Nanobody design against a Microviridae nonstructural protein

Target, a nonstructural protein from Microviridae sp.: MKYNMFSIYDEKAKAYLPPFILPETGMAIRTFSDCINSRDHQFSKHPQDYTLFKIANFNDDNGHIDQEHQPIGNGIEYKNPEQEQYDEPQT

Starting nanobody, numbered sequentially along the chain: EVQLVESGGGVVQPGGSLRLSCVASRITVSRTAMAWYRQTPGNQRDWLATILRIGRLFYADSVKGRFTVSRDNAKNTVYLQMNSLRPEDTALYYCRDAHNEYWGQGTLVTVSS

Modelled complex:
């Protein structure tokens, strides 16, 4: 089975945050979106600074990692309308 | 069923240019992250470029400055403009819907003298 590995690129720090593994990209998008919209999370303060990446596939049969570098979405894409006030956040 | 159909591949000389197209059906290219990959026999697919839902662009270092990704939302199409082609760019080129993890069938680009 192959698992997806993800990370968040912080554009101000010019660094990738510690990676995490989830079965599907949709789960990573939902988790990231929750962080962007969480009032106390650092991502919510400057959402444009954070980009979700898929960085690898992990094969649990043999332990191999296939490197990837797929940008998935920027934090500004996931902000709720209340925080933007004049635009729909999903457009 | 979702389909991504790549076209525009062919044989071109070193230093030449080629534009690839990816026409999508049953997905909207402006509502997802669209990407280009390439693959040579015996190797994994290499990521080349991505256009995010909001139009933000990302490129692999190996193609930065030579390749340009763009999107035509009215035609539901993503493009890869490839300039200054080299023999090492010879590969099967794939379009991908990165959010929903769909792949196209690929279009072959051969760069040879």
């Amino acid at each position: 089975m192959k698992y997806n590995m993800f990370s968040i690129y912080d554009e101000k720090a010019k660094a990738y945050l510690p990676p995490f593994i989830l079965p599907e990209t949709g789960m990573a998008i939902r988790t990231f979106s929750d962080c962007i919209n969480s009032r106390d999370h650092q991502f919510s303060k400057h959402p444009q600074d954070y980009t979700l990446f898929k960085i690898a596939n992990f094969n649990d049969d043999n332990g191999h990692i296939d490197q990837e570098h797929q940008p998935i979405g920027n934090g500004i894409e996931y902000k709720n309308p209340e925080q933007e006030q004049y635009d729909e956040p999903q457009t | 069923e979702v389909q991504l159909v790549e076209s525009g591949g062919g044989v071109v000389q070193p230093g030449g240019s080629l534009r690839l197209s990816c026409v999508a059906s049953r997905i909207t290219v402006s509502r997802t992250a669209m990407a280009w990959y390439r693959q040579t026999p015996g190797n994994q697919r290499d990521w080349l470029a991505t256009i995010l839902r909001i139009g933000r662009l990302f490129y692999a270092d190996s193609v930065k400055g030579r390749f340009t990704v763009s999107r035509d939302n009215a035609k539901n199409t993503v493009y890869l403009q490839m300039n200054s082609l080299r023999p090492e760019d010879t590969a099967l080129y794939y379009c991908r819907d990165a959010h929903n993890e769909y792949w196209g069938q690929g279009t072959l680009v051969t760069v040879s003298s």

All structures and binding effects described here were computed, not measured.

Variant 1. With serine in place of Ile54 and asparagine in place of His99, the binder was predicted to bind about as well as the starting design. In CDR2, Ser54 added hydrogen bonds to target Glu77, which isoleucine had only rested against. In CDR3, Asn99 still touched target Ile29 but lost histidine's packing and backbone hydrogen bond with target Ile72. Gains and losses may have cancelled, and the starting design was kept.

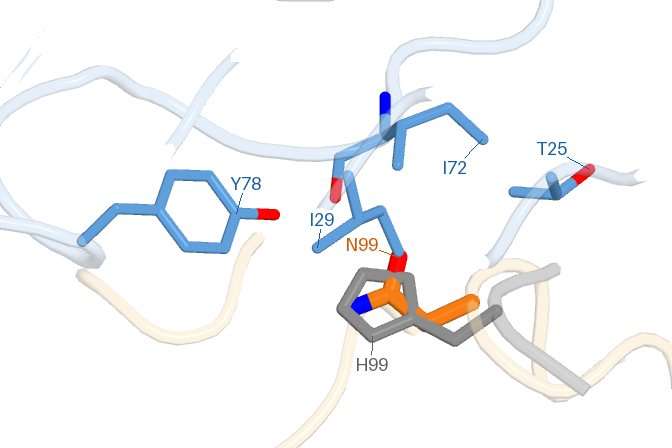
Asparagine in place of binder His99 near target Ile29 and Ile72, with the old side chain gray, the new one orange and target residues blue. Dashes in these pictures mark polar contacts in a single prediction; the discussion ignores those that don't recur across predictions.

Variant 2. According to the structural model, serine in place of Ile54 together with tyrosine in place of His99 increased binding. Ser54 again hydrogen-bonded to target Glu77. Tyr99 lay against target Ile29, Ile72 and Tyr78 and hydrogen-bonded to Tyr78. Only position 99 differed from variant 1, so tyrosine suited this site better than asparagine, probably because its ring covered the hydrophobic side chains while its hydroxyl reached a polar partner. This became the best design so far.

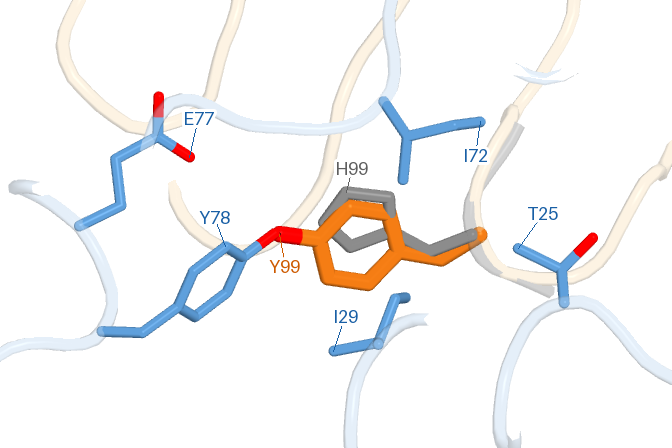
Tyrosine in place of binder His99, with target Ile29, Ile72 and Tyr78.

Variant 3. The variant with isoleucine in place of Phe58 and aspartate in place of Glu101 behaved in the model as an improved binder. In CDR2, Ile58 kept contact with target Pro71 but no longer reached target Phe53. In CDR3, the shorter Asp101 gave up a hydrogen bond to target Thr25 and a salt bridge to target Lys54. Binder Arg96 gained packing against target Gln70, but the contacts, mostly losses, did not explain the improvement. Both substitutions were carried forward.

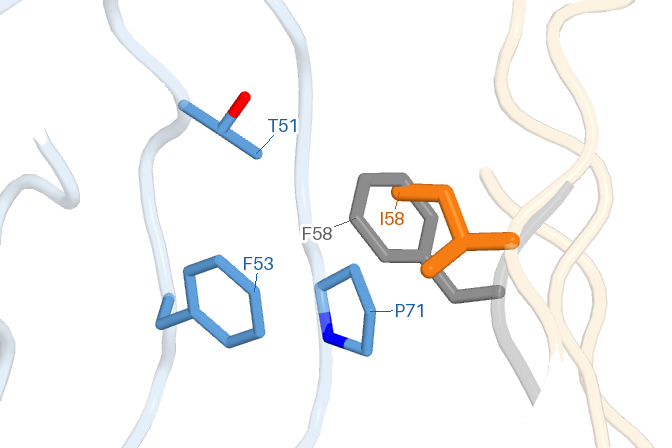
Isoleucine in place of binder Phe58, with target Phe53 and Pro71.

Variant 4. When glutamine was put in place of Arg53 and phenylalanine in place of Ile58, the binder was expected to bind about equally well. Phe58 regained contact with target Phe53. Gln53, in CDR2, only grazed target Glu77, whereas arginine had hydrogen-bonded to that residue's backbone and leaned on target Tyr78. The two effects may have offset each other, and variant 3 remained the best design so far.

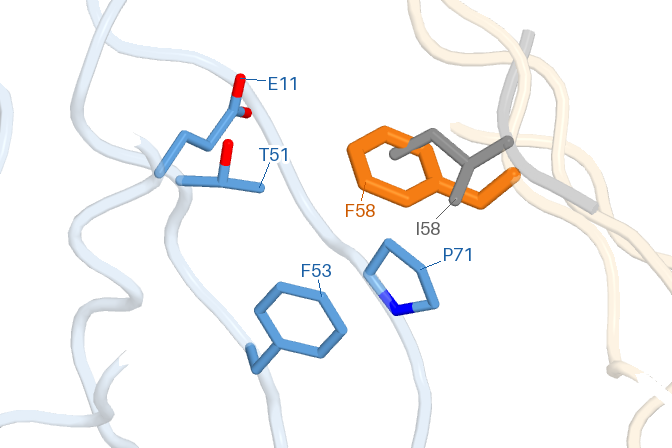
Phenylalanine in place of binder Ile58, with target Thr51, Phe53 and Pro71.

Variant 5. Isoleucine in place of Leu52 and proline in place of Ser54 greatly decreased binding according to the model, which could not place the binder reliably. Leu52 had lain along target Pro71, Gly73, Asn74 and Glu77, and Ser54 had hydrogen-bonded to Glu77. Isoleucine branches closer to the backbone, and proline has neither a hydroxyl nor a backbone NH, so either could have disturbed the fit of CDR2. Neither was kept.

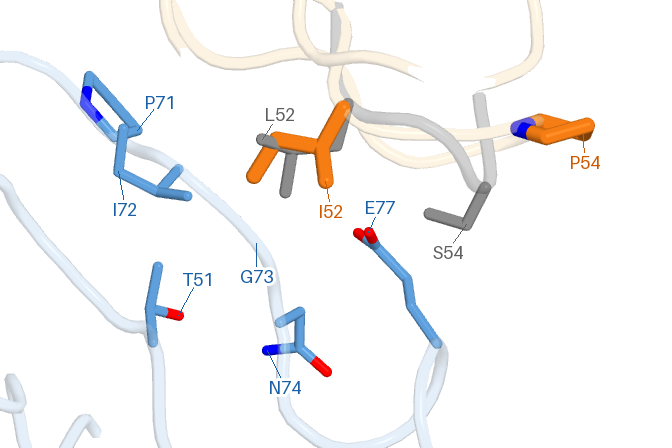
Isoleucine in place of binder Leu52 and proline in place of Ser54, laid onto the earlier design's pose beside target Pro71, Gly73, Asn74 and Glu77.

Variant 6. With threonine in place of Arg53 and lysine in place of Ser54, the variant was modelled as roughly equivalent to the best design so far. Lys54 touched target Glu77 without serine's hydrogen bond. Thr53 lost arginine's contact with target Tyr78 but formed hydrogen bonds of its own to Glu77. The bonding role appeared to have moved one residue along the loop, and variant 3 was retained.

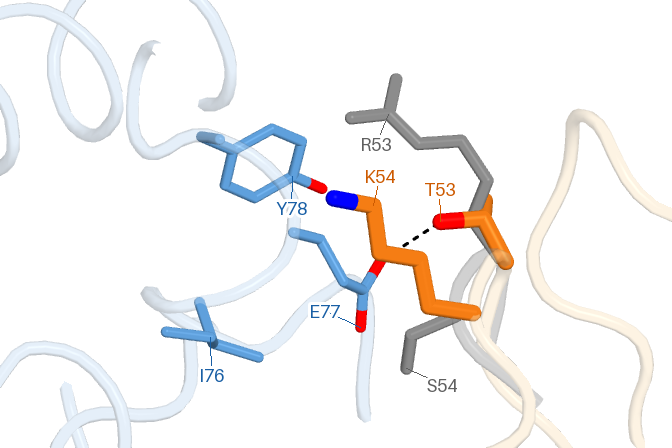
Threonine in place of binder Arg53 and lysine in place of Ser54, with target Ile76, Glu77 and Tyr78.

Variant 7. Given arginine in place of Ser54 and asparagine in place of Tyr99, the binder was predicted to bind far worse. Arg54 rested on target Glu77 without a hydrogen bond, and Asn99 kept target Ile29 but lost Ile72 and Tyr78. A new salt bridge from binder Arg53 to Glu77 evidently did not make up for weakening both loops' contacts. The variant was dropped.

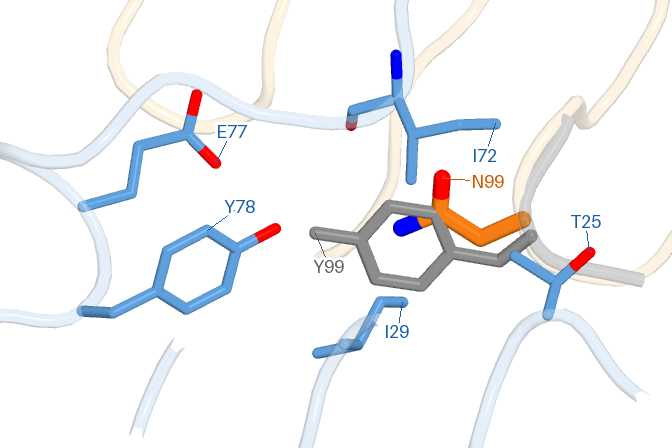
Asparagine in place of binder Tyr99, with target Ile29, Ile72 and Tyr78.

Variant 8. In the structural model, aspartate in place of Ser54 with asparagine in place of Tyr99 sharply decreased binding. Asp54 touched target Ile76 and Glu77, but replaced a hydrogen bond with a negative charge beside that glutamate. Asn99 again reached only target Ile29. Charge repulsion and the missing ring could both have contributed, and neither substitution was kept.

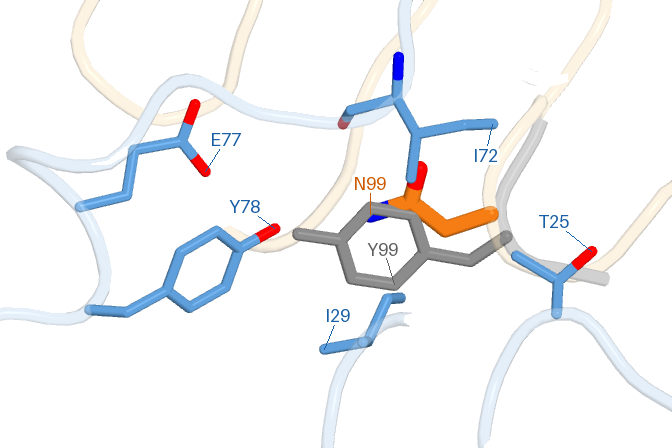
Asparagine in place of binder Tyr99, among target Thr25, Ile29, Ile72 and Tyr78.

Variant 9. The variant carrying leucine in place of Arg96 and phenylalanine in place of Tyr99 behaved computationally as a badly compromised binder. In CDR3, Leu96 still touched target Gln70 but lost arginine's hydrogen bond to it and the salt bridge to target Glu68. Phe99 covered target Ile29 and Ile72 but had no hydroxyl to bond with Tyr78, and binder Thr50 also lost its hydrogen bond to Gln70. These polar losses seemed to outweigh removing the positive charge near target Lys54. The variant was set aside.

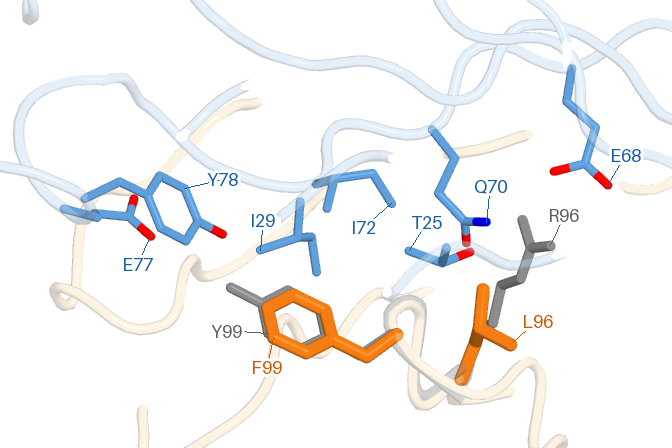
Leucine in place of binder Arg96 and phenylalanine in place of Tyr99, with target Glu68, Gln70, Ile29, Ile72 and Tyr78.

Variant 10. With leucine in place of Arg53 and arginine in place of Ala98, the binder was expected to bind far worse, and no dependable complex emerged. Ala98, in CDR3, had sat against target Gln70, where a long, charged side chain may not have fitted. Leucine could not reproduce arginine's side-chain hydrogen bonding, but position 53 had accepted other residues in variants 4 and 6, making Arg98 the likelier cause. Both substitutions were discarded.

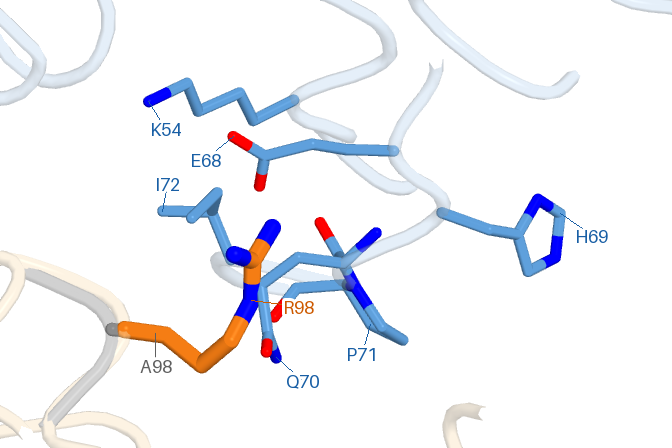
Arginine in place of binder Ala98, laid onto the earlier design's pose near target Lys54, Glu68, Gln70 and Ile72.

Variant 11. According to the model, glutamate in place of Ser54 and aspartate in place of Tyr99 strongly decreased binding. Like the aspartate in variant 8, Glu54 brought a negative charge close to target Glu77. Asp99 merely brushed target Thr25, Ile29 and Ile72 and lost the bond to Tyr78. A short, charged side chain was probably a poor match for that largely hydrophobic patch. Variant 3 stayed ahead.

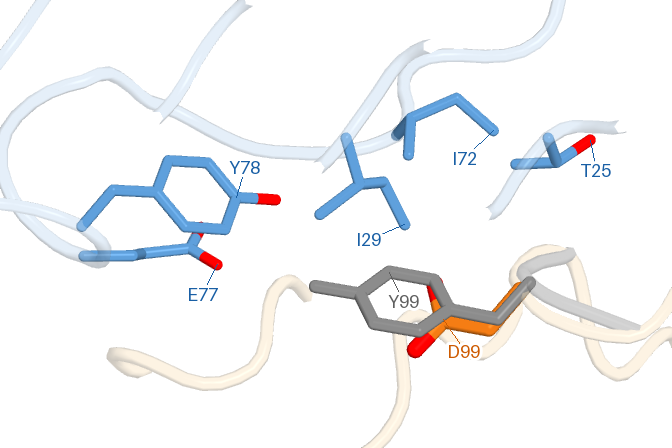
Aspartate in place of binder Tyr99, with target Thr25, Ile29, Ile72 and Tyr78.

Variant 12. Phenylalanine in place of Ile58 and asparagine in place of Tyr99 gave a variant that was modelled as a compromised binder. Phe58 recovered target Phe53, while Asn99 lost target Ile72 and Tyr78. The drop was smaller than in variants 7 and 8, perhaps because Ser54 still bonded to target Glu77 or because Phe58 added packing. It was not carried forward.

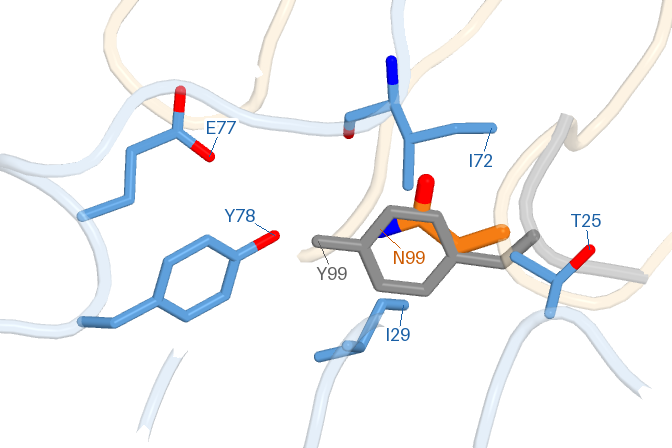
Asparagine in place of binder Tyr99, near target Ile29, Ile72, Glu77 and Tyr78.

Variant 13. When serine was put in place of Arg31 and tryptophan in place of Ile58, the binder was predicted to bind better. Isoleucine had reached only target Pro71, whereas the broad indole of Trp58 spanned target Tyr9, Thr51, Phe53 and Pro71. Binder Ser54 also gained a backbone hydrogen bond to target Glu77. Position 31, in CDR1, made no lasting contact before or after, so tryptophan was the more plausible source of the gain, though it was not tested alone. This became the best design so far.

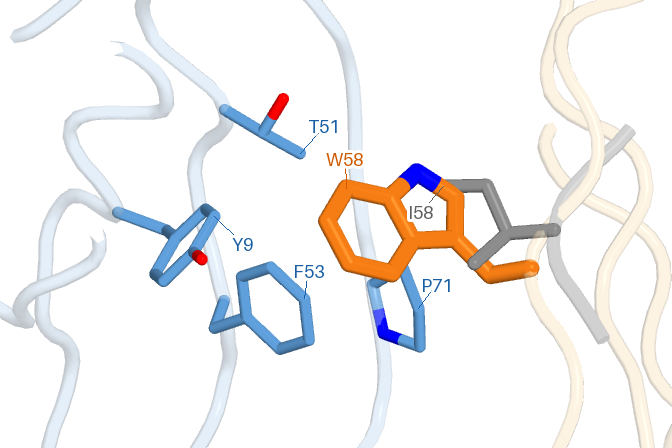
Tryptophan in place of binder Ile58, with target Tyr9, Thr51, Phe53 and Pro71.

Variant 14. In the structural model, tyrosine in place of Ser54 and valine in place of Trp58 decreased binding. Tyr54 lay against target Glu77 without serine's hydrogen bonds, and the small Val58 kept only target Pro71. Both losses probably counted, despite a new salt bridge from binder Arg56 to target Glu11. Variant 13 was retained.

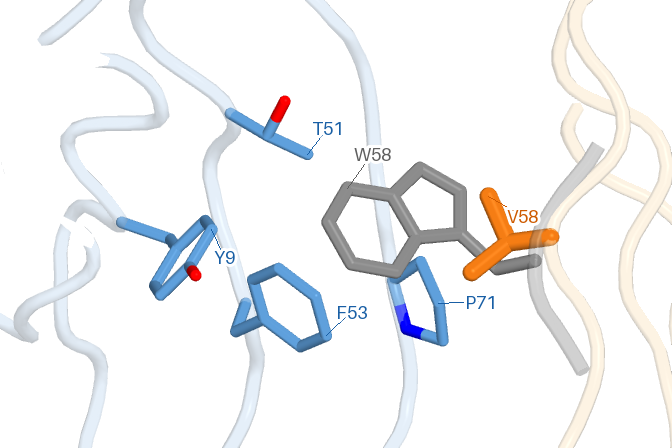
Valine in place of binder Trp58, with target Tyr9, Thr51, Phe53 and Pro71.

Variant 15. The variant with leucine in place of Ala35 and isoleucine in place of Arg96 behaved as a severely compromised binder in the model, with no reliable bound arrangement. Ala35, in CDR1, had just reached target Gln70, and leucine may have crowded it. Isoleucine could not supply Arg96's salt bridge to target Glu68 or hydrogen bond to Gln70, the bonds also lost in variant 9. Neither substitution was kept.

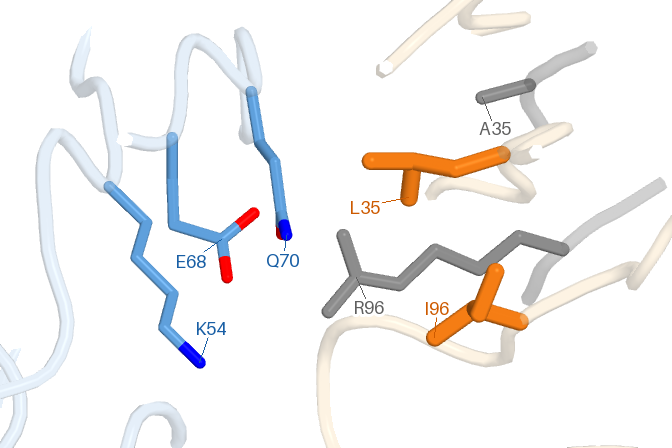
Isoleucine in place of binder Arg96 and leucine in place of Ala35, with target Lys54, Glu68 and Gln70.

Variant 16. With proline in place of Ala35 and phenylalanine in place of Tyr99, the binder was expected to bind far worse. Pro35 pressed against target Gln70, while binder Tyr37 and Ala98 lost their packing on it, suggesting that proline disturbed the local fit. Phe99 kept only target Ile29, losing Ile72 and the hydrogen bond to Tyr78. The two effects could not be separated, and the variant was dropped.

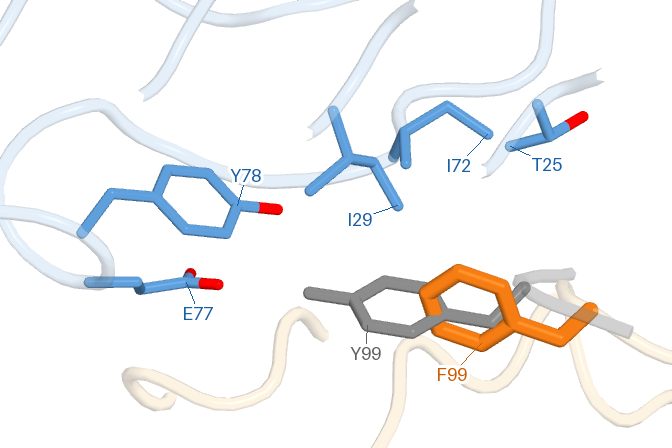
Phenylalanine in place of binder Tyr99, with target Ile29, Ile72 and Tyr78.

Variant 13 was the best design overall, predicted to bind far better than the starting design and with a confidently modelled interface. It differed from the start at Ser31, Ser54, Trp58, Tyr99 and Asp101.

Final sequence: EVQLVESGGGVVQPGGSLRLSCVASRITVSSTAMAWYRQTPGNQRDWLATILRSGRLWYADSVKGRFTVSRDNAKNTVYLQMNSLRPEDTALYYCRDAYNDYWGQGTLVTVSS

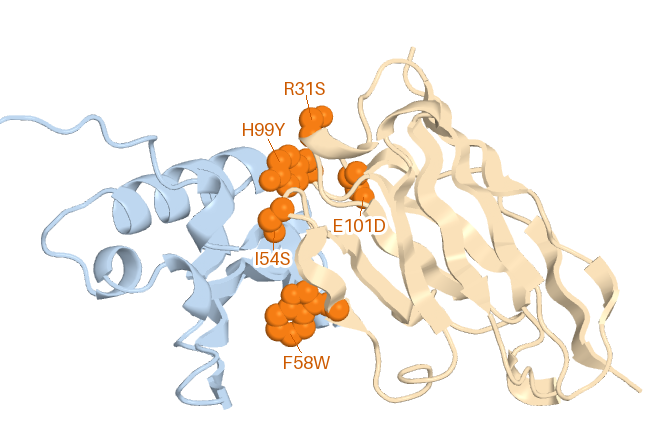
The whole final complex, with the target pale blue, the binder pale orange and side chains that differ from the start as orange spheres.

The predictions favored a binder that covered the target strand from Gln70 to Asn74, using Ala33, Tyr37, Trp47, Thr50 and Leu52, with an aromatic residue on either side. At binder position 99 they favored tyrosine, with a ring for target Ile29 and Ile72 and a hydroxyl for Tyr78. At binder position 58 they favored tryptophan across target Tyr9, Thr51, Phe53 and Pro71, although phenylalanine showed no clear advantage over isoleucine. The preferred polar contacts were hydrogen bonds to target Glu77, from binder Ser54 or a neighboring Thr53, and binder Arg96 bridging target Glu68 and Gln70. Binder Ser31 and Asp101 had no evident role at the interface.

The predictions disfavored acidic residues or proline at binder position 54, aliphatic residues at 96, replacements for Tyr99, and anything larger than alanine at 35 or 98, beside target Gln70. Because substitutions were always made in pairs, these cautions were inferences, best supported where the same pattern recurred with different partners.